The target was a bacterial TfoX C-terminal domain-containing protein, or possibly one domain of it: MELTDLPNIGPKLAENLCRVGVTTPEQLRELGAQESFLRIRAQVDPTACFHQLTALAGAEDGIPKKALSQEKKAALRTFFDSL

The starting binder was a nanobody (VHH): QVQLQESGGGLVQPGGSLRLSCAASGLTSSRNLMSWYRQAPGKERELVATTFSVIGYIQYADSVKGRFTISRDNAKNTVSLQMNSLKPEDTAVYYCNLLELSRGSAESYWGQGTQVTVSS

Predicted starting complex, target first:
Amino acid sequence: MELTDLPNIGPKLAENLCRVGVTTPEQLRELGAQESFLRIRAQVDPTACFHQLTALAGAEDGIPKKALSQEKKAALRTFFDSL
Amino acid sequence: QVQLQESGGGLVQPGGSLRLSCAASGLTSSRNLMSWYRQAPGKERELVATTFSVIGYIQYADSVKGRFTISRDNAKNTVSLQMNSLKPEDTAVYYCNLLELSRGSAESYWGQGTQVTVSS
């Protein structure tokens, strides 16, 4: 199973994940969306936005990012605003 | 219960230096962001610097880049902020913040603050 088989993960996000050592869906779920996002922002793209964070969170849970609960979106917002 | 204790504030002349420290206790997760915020009278609280416990993620506000250095000791759960070349506009109450991370959740904790005053 490839990263691009996950919801919300297109070729560019998959490339960025690979650059930070996250090459499989299993690795993404183990590391988690928040830490994967931090690695991308620190090592690949310092302009990575909140929408990319929600894309990763949805992919971790196997759902479209629009389907994230309001509780999860609020927690992601709190995390993002601390960066 | 997570608790944060800041120290190291004080009065200093322009061009001087101070080192702030923040010690965290009661953590239940090794994954956290530790940050320094500041708030001057009549202004909104602003992020100064942040660092993550797991990787070498560090971020600074543009206004302090090159003058301030954040560092952390994960064994002691302590973060420090070395503030050099201080200016009057750096005068504020400085707060330590810890964001404790778990899957799908983030819990925020604040210290009581330490005053930094830069004045001739």

The site lay mostly on target helices, within residues 29–42 and 72–83 and including E60. It combined nonpolar side chains, such as L38, A42, A75, F79 and L83, with polar and charged ones, such as Q34, E35, R39 and S82.

All structures and changes in binding described here were computed, and none was measured. Residues are numbered sequentially along each chain, not by an antibody scheme. All substitutions were in the binder, whose binding loops are CDR1, CDR2 and CDR3. The starting design could not be placed reliably on the target.

## Step 1: L33W

L33W, in CDR1, was predicted to impair binding relative to the starting design. It replaced leucine with a much larger indole ring, but neither design had a dependable position on the target, so contacts could not explain the result.

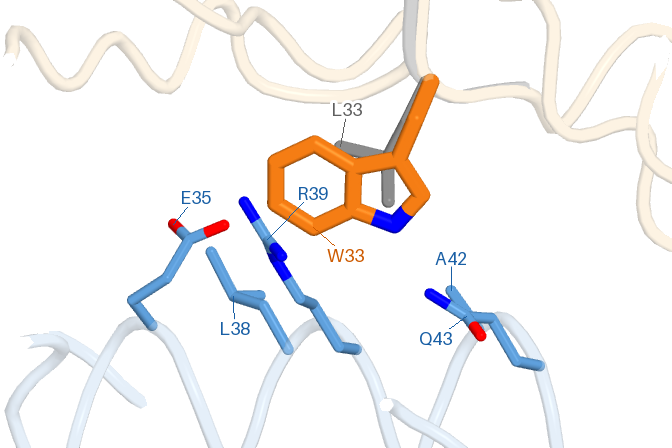
L33W near target E35, L38, R39, A42 and Q43, with the old binder overlaid on the new pose (old side chain gray, new one orange, target residues blue). Throughout, dashed lines are the polar contacts of just the one model drawn; the text counts only contacts that most of the models share.

## Step 2: L99F+A106V

The CDR3 pair L99F+A106V was also predicted to impair binding. Both side chains grew while staying nonpolar, and the added hydrophobic surface brought no well-defined interface.

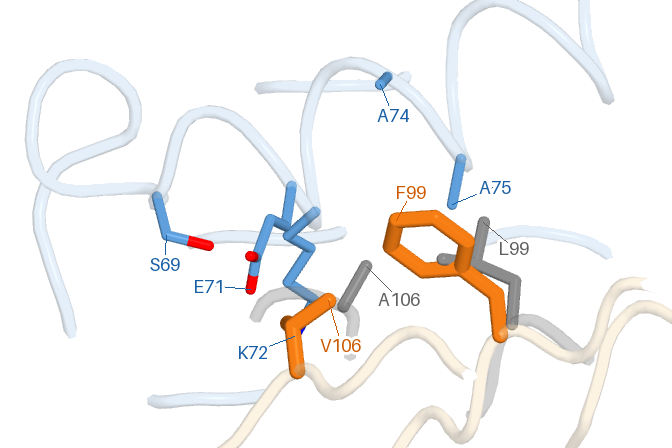
L99F+A106V near target S69, E71, K72, A74 and A75, with the old binder overlaid on the new pose.

## Step 3: I55S+Y57T+L99E

Predicted binding was impaired by I55S+Y57T+L99E. Two large CDR2 side chains became small and polar, and CDR3 gained a negative charge. The binder's placement remained uncertain, and the three effects could not be separated.

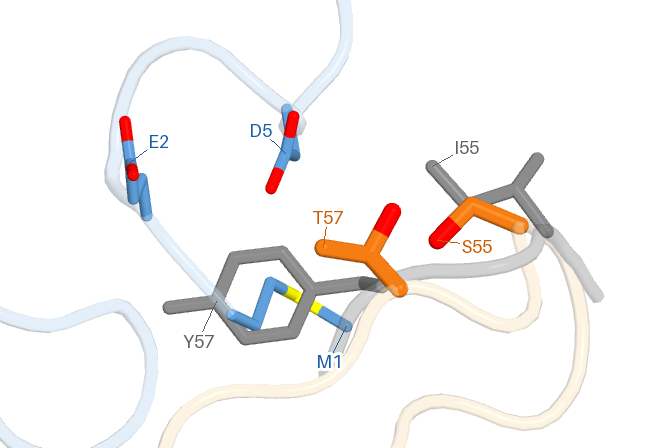
I55S+Y57T near target M1, E2 and D5, with the old binder superposed on the new pose.

## Step 4: I55V+A106V

I55V+A106V was predicted to impair binding. It shortened a CDR2 side chain by one carbon and added branching in CDR3. These modest changes left the complex too poorly defined to show a cause.

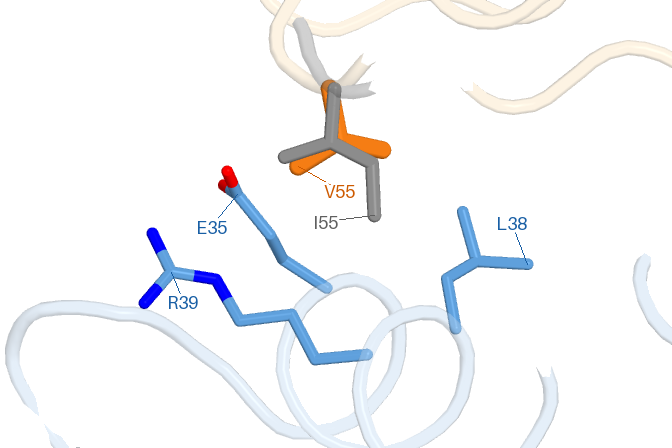
I55V with target E35, L38 and R39.

## Step 5: F52R

In CDR2, F52R impaired predicted binding. A flat, nonpolar ring gave way to a flexible, positively charged side chain, with no trustworthy contacts before or after. The starting design remained the best design so far.

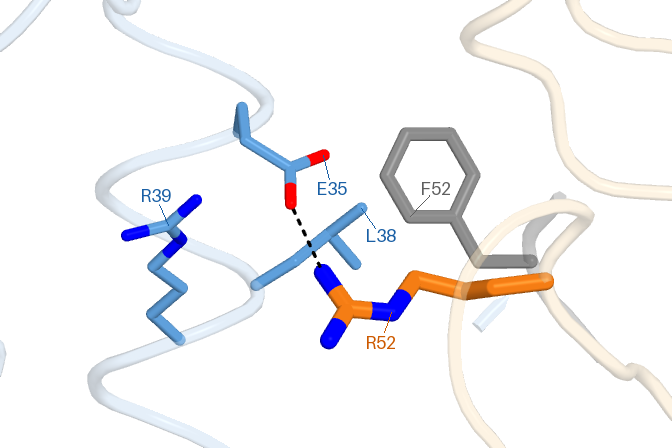
F52R with target E35, L38 and R39.

## Step 6: L33H+S102N+S105V

The combination L33H+S102N+S105V was predicted to impair binding and was discarded. It made CDR1 more polar and exchanged two CDR3 hydroxyl side chains for an amide and a branched hydrocarbon. No clear binding mode emerged.

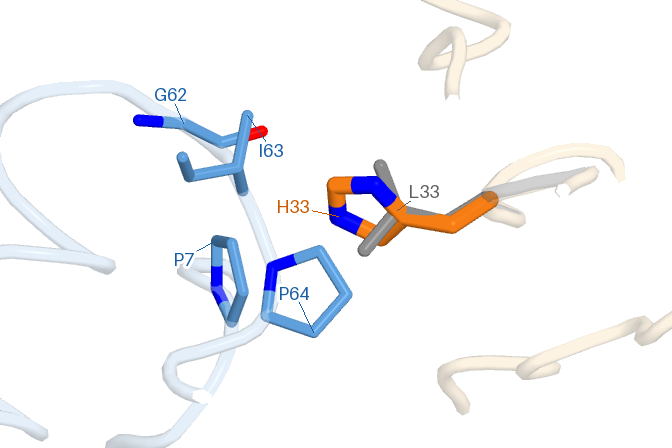
L33H near target P7, G62, I63 and P64, with the old binder overlaid on the new pose.

## Step 7: F52Y+A106F

F52Y+A106F was predicted to improve binding greatly, and the variant became the best design so far. The binder now occupied a well-defined position. In CDR2, Y52 formed a hydrogen bond to target E35 and lay against target E35 and L38. In CDR3, F106 rested on target A75 and T78.

Tyrosine keeps the ring of phenylalanine and adds a hydroxyl, which plausibly suited a spot where a carboxylate adjoined a leucine. The larger side chain at binder position 106 may have helped CDR3 engage the other side of the site. Because the substitutions arrived together, neither could be credited alone.

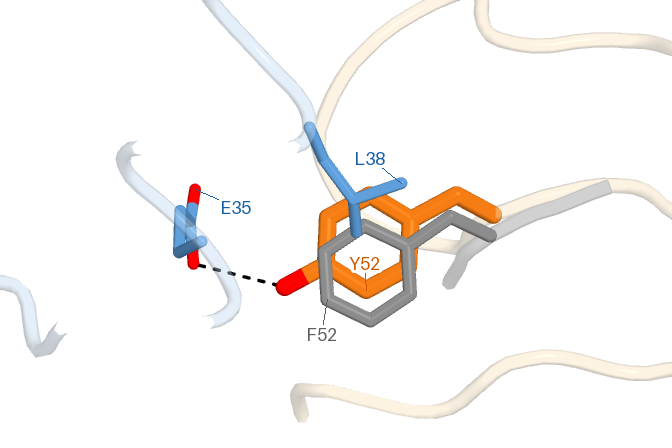
F52Y with target E35 and L38.

## Step 8: Y52H+I55F+F106Y

Relative to the step 7 design, Y52H+I55F+F106Y was predicted to impair binding severely, and the interface was no longer well defined. The variant altered both newly introduced residues as well as I55 in CDR2, which had lain against target L38 and R39. Histidine may have been too short to reach target E35, or the larger groups at binder positions 55 and 106 may have fitted poorly.

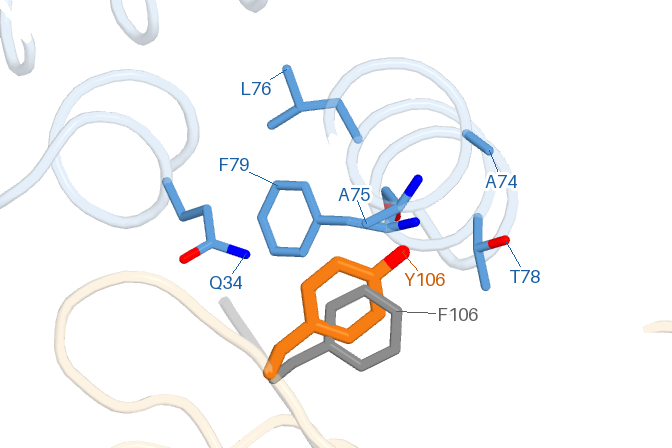
F106Y near target Q34, A74, A75, L76, T78 and F79, with the variant overlaid on the earlier design's pose.

## Step 9: Y57F+L99I

Y57F+L99I strongly impaired predicted binding. Y57 in CDR2 had covered target L38, A42 and L83, while L99 in CDR3 had only grazed target F79 and S82. Removing a hydroxyl and moving a side-chain branch were together enough to make the placement unreliable. The contacts did not explain so large an effect, since binder Y57 had shown no hydrogen bond to the target.

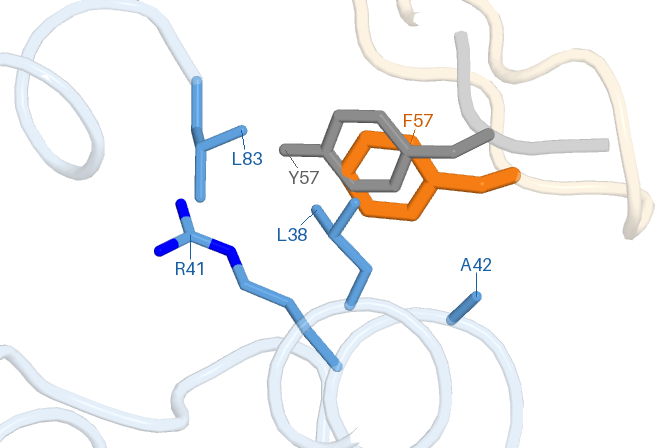
Y57F with target L38, R41, A42 and L83.

## Step 10: L33Y

L33Y was predicted to impair binding by a wide margin. The CDR1 leucine had nestled against target F79 and L83, a match of nonpolar surfaces, whereas the tyrosine variant had no settled position. A longer, rigid side chain with a polar tip was probably hard to accommodate there.

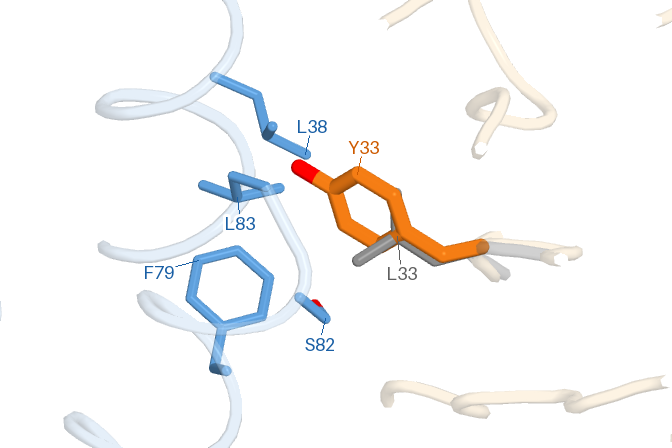
L33Y near target L38, F79, S82 and L83, with the variant superposed on the earlier design's pose.

## Step 11: V54F

The CDR2 substitution V54F was predicted to impair binding, though less drastically. Valine and phenylalanine both leaned on target E35, so the larger ring gained no new partner. Extra nonpolar bulk beside a carboxylate may have been unfavorable, but the contacts did not establish a cause.

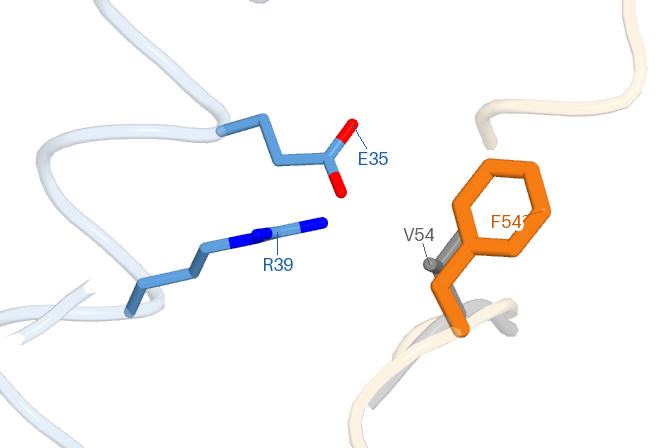
V54F with target E35 and R39.

## Step 12: Y57I

Predicted binding was greatly impaired by Y57I. Without the CDR2 tyrosine across target L38, A42 and L83, the binder could not be positioned with any certainty. Isoleucine is hydrophobic but shorter and branched near the backbone, which suggested that this patch needed the reach or shape of tyrosine as well as nonpolar surface.

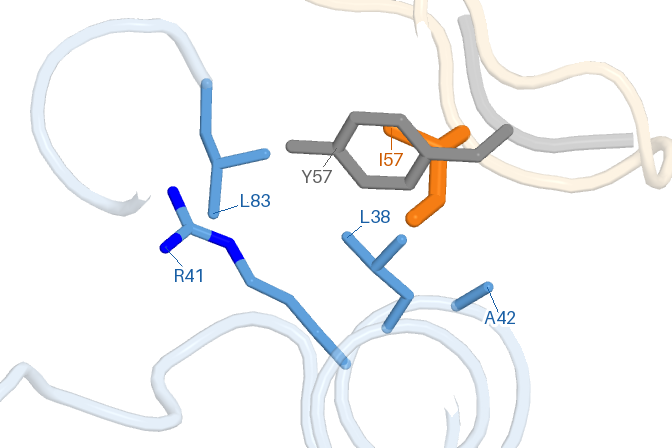
Y57I with target L38, R41, A42 and L83.

## Step 13: L33N+L101M

L33N+L101M was predicted to impair binding sharply, and it left the complex ill defined. Both binder leucines had touched target F79, with L33 also meeting target L83 and L101, in CDR3, meeting target Q34. A polar amide probably matched the nonpolar patch badly, although the more flexible methionine could also have contributed.

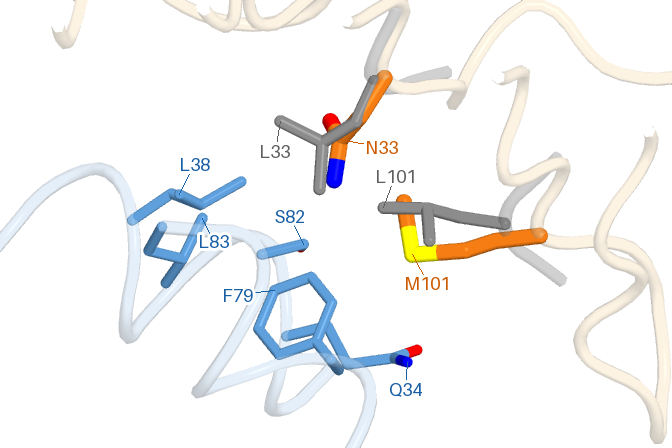
L33N+L101M near target Q34, L38, F79, S82 and L83, with the variant overlaid on the earlier design's pose.

## Step 14: S35D

S35D, in CDR1, severely impaired predicted binding. The serine had made only marginal contact with target S82, yet aspartate left no reliable interface. A charge may have been costly in a partly enclosed position, or may have disturbed neighboring binder residues. The step 7 design remained the best design so far.

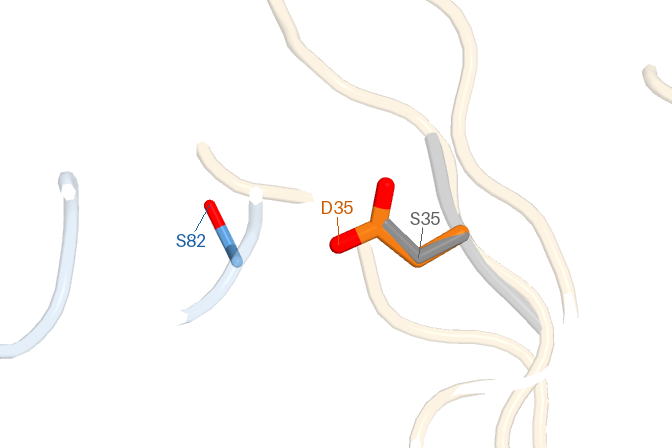
S35D near target S82, with the variant superposed on the earlier design's pose.

## Step 15: S102R+R103K+S108Q

The CDR3 substitutions S102R+R103K+S108Q were predicted to improve binding and were carried forward. Binder R102 brushed target Q34, as the serine had. Binder R103 had formed a salt bridge with target E60, whereas K103 only skimmed target R29 and E60. Binder Q108 lightly touched target T78, where serine had had no consistent partner.

Elsewhere, binder L99 settled against target F79, and binder V54 lost its packing against target E35. These mixed changes did not clearly explain the gain, but they indicated that the salt bridge was dispensable in this combination.

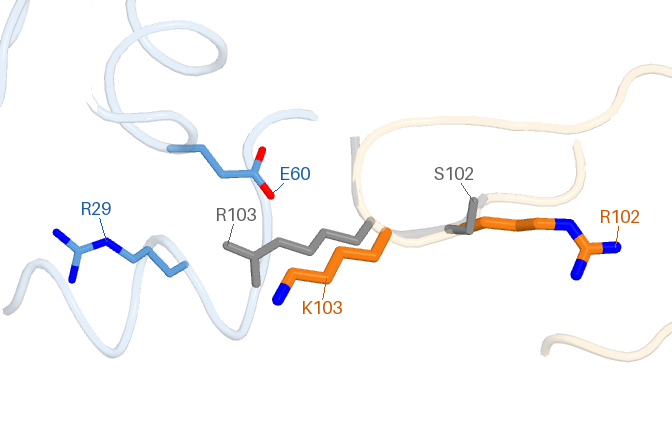
S102R+R103K with target R29 and E60.

## Step 16: F106V

Made on the step 15 design, F106V was predicted to improve binding further and gave a new best design so far. The CDR3 phenylalanine had contacted target A75, T78 and F79, and valine retained A75 and T78. Binder L99 shifted from target F79 to T78, binder L101 lost its packing against target Q34, and the backbone of binder G104 lost a hydrogen bond to target K72.

The gain therefore did not follow from added contacts. A compact nonpolar side chain may simply have fitted better against the target's small alanine and threonine. V106 had also appeared in steps 2 and 4, but alongside other substitutions and in a binder lacking Y52.

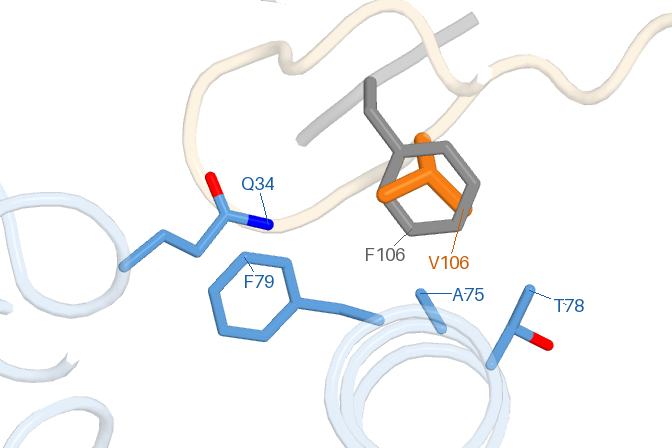
F106V with target Q34, A75, T78 and F79.

## Step 17: L33E+Y57L

Compared with the step 16 design, L33E+Y57L was predicted to impair binding greatly, and no dependable placement remained. Glutamate put a charge where binder L33 had met target F79 and L83. Leucine replaced the ring of binder Y57, which had spanned target L38, R41, A42 and L83. Either change could have disrupted this largely nonpolar region.

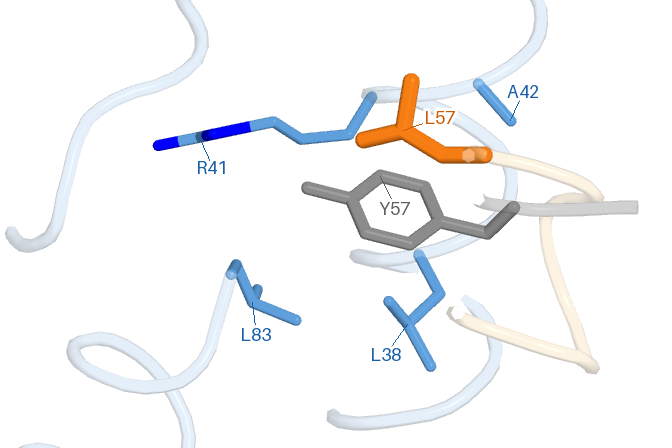
Y57L near target L38, R41, A42 and L83, with the variant overlaid on the earlier design's pose.

## Step 18: L33I+Y57P+G104R

Predicted binding was heavily impaired by L33I+Y57P+G104R, and the binding mode became uncertain. Isoleucine reshaped the side chain facing target F79 and L83, while proline removed an aromatic ring from CDR2 and constrained its backbone. In CDR3, arginine added bulk and positive charge where glycine had just reached target K72 and A75. Each was a plausible cause, but none was tested alone.

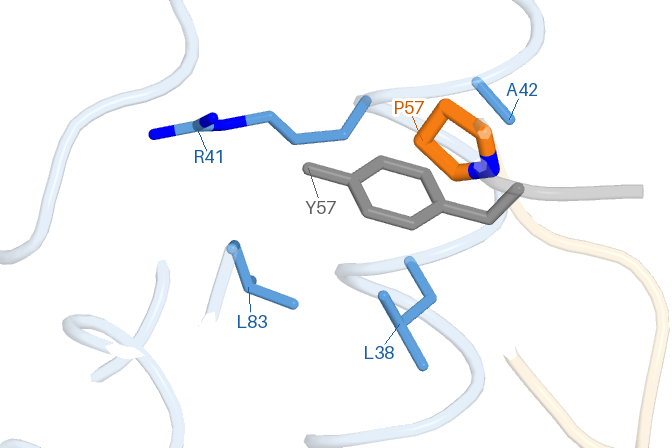
Y57P near target L38, R41, A42 and L83, with the variant superposed on the earlier design's pose.

## Step 19: S105D

S105D was predicted to leave binding essentially unchanged and was not retained. With either side chain, this CDR3 residue formed a hydrogen bond to target Q34 through its backbone, which probably explained why the added charge was tolerated.

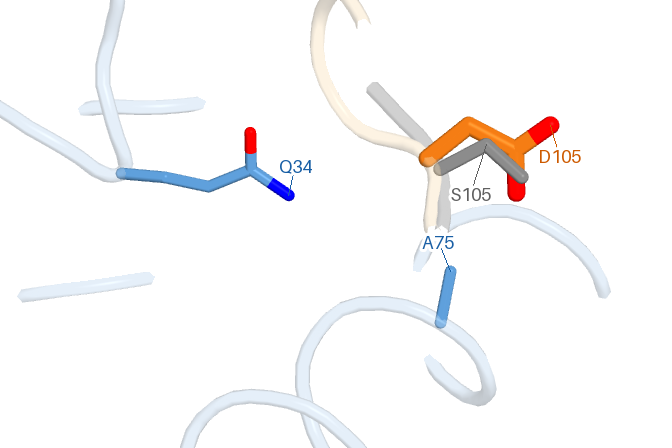
S105D with target Q34 and A75.

## Final design and target preferences

The best design overall came from step 16: QVQLQESGGGLVQPGGSLRLSCAASGLTSSRNLMSWYRQAPGKERELVATTYSVIGYIQYADSVKGRFTISRDNAKNTVSLQMNSLKPEDTAVYYCNLLELRKGSVEQYWGQGTQVTVSS

It carried F52Y+S102R+R103K+A106V+S108Q and was predicted to bind far better than the starting design, through a well-defined interface.

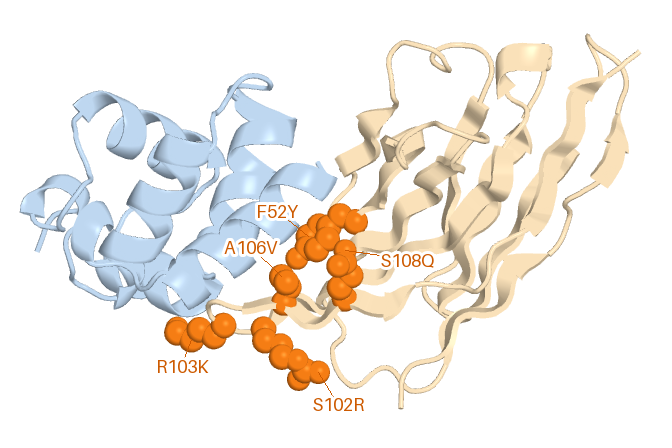
The final complex, with the target pale blue, the binder pale orange and side chains that differ from the start as orange spheres.

The predictions favored a binder that covered the target's nonpolar L38, F79 and L83 with closely fitting side chains. In CDR2, this meant tyrosine at 52, combining ring contact with a hydrogen bond to target E35, isoleucine at 55 against target L38 and R39, and tyrosine at 57 across target L38, R41, A42 and L83. In CDR1, it meant leucine at 33 against target F79 and L83. In CDR3, valine was preferred to phenylalanine at 106, facing target A75 and T78, while binder L99 and L101 met target T78 and F79, respectively.

Further support came from binder R31 and T50, hydrogen-bonded to the target backbone at L31 and S82, and from framework L47 and Q59 against target S82 and L83. None of these was varied. Binder position 105 acted through its backbone and accepted serine or aspartate.

The predictions disfavored tyrosine at binder position 33, aspartate at 35, arginine at 52, phenylalanine at 54 and isoleucine at 57, each tested alone. More broadly, they favored leaving binder L33 and Y57 intact: every variant that altered either was predicted to impair binding, although most also carried other substitutions.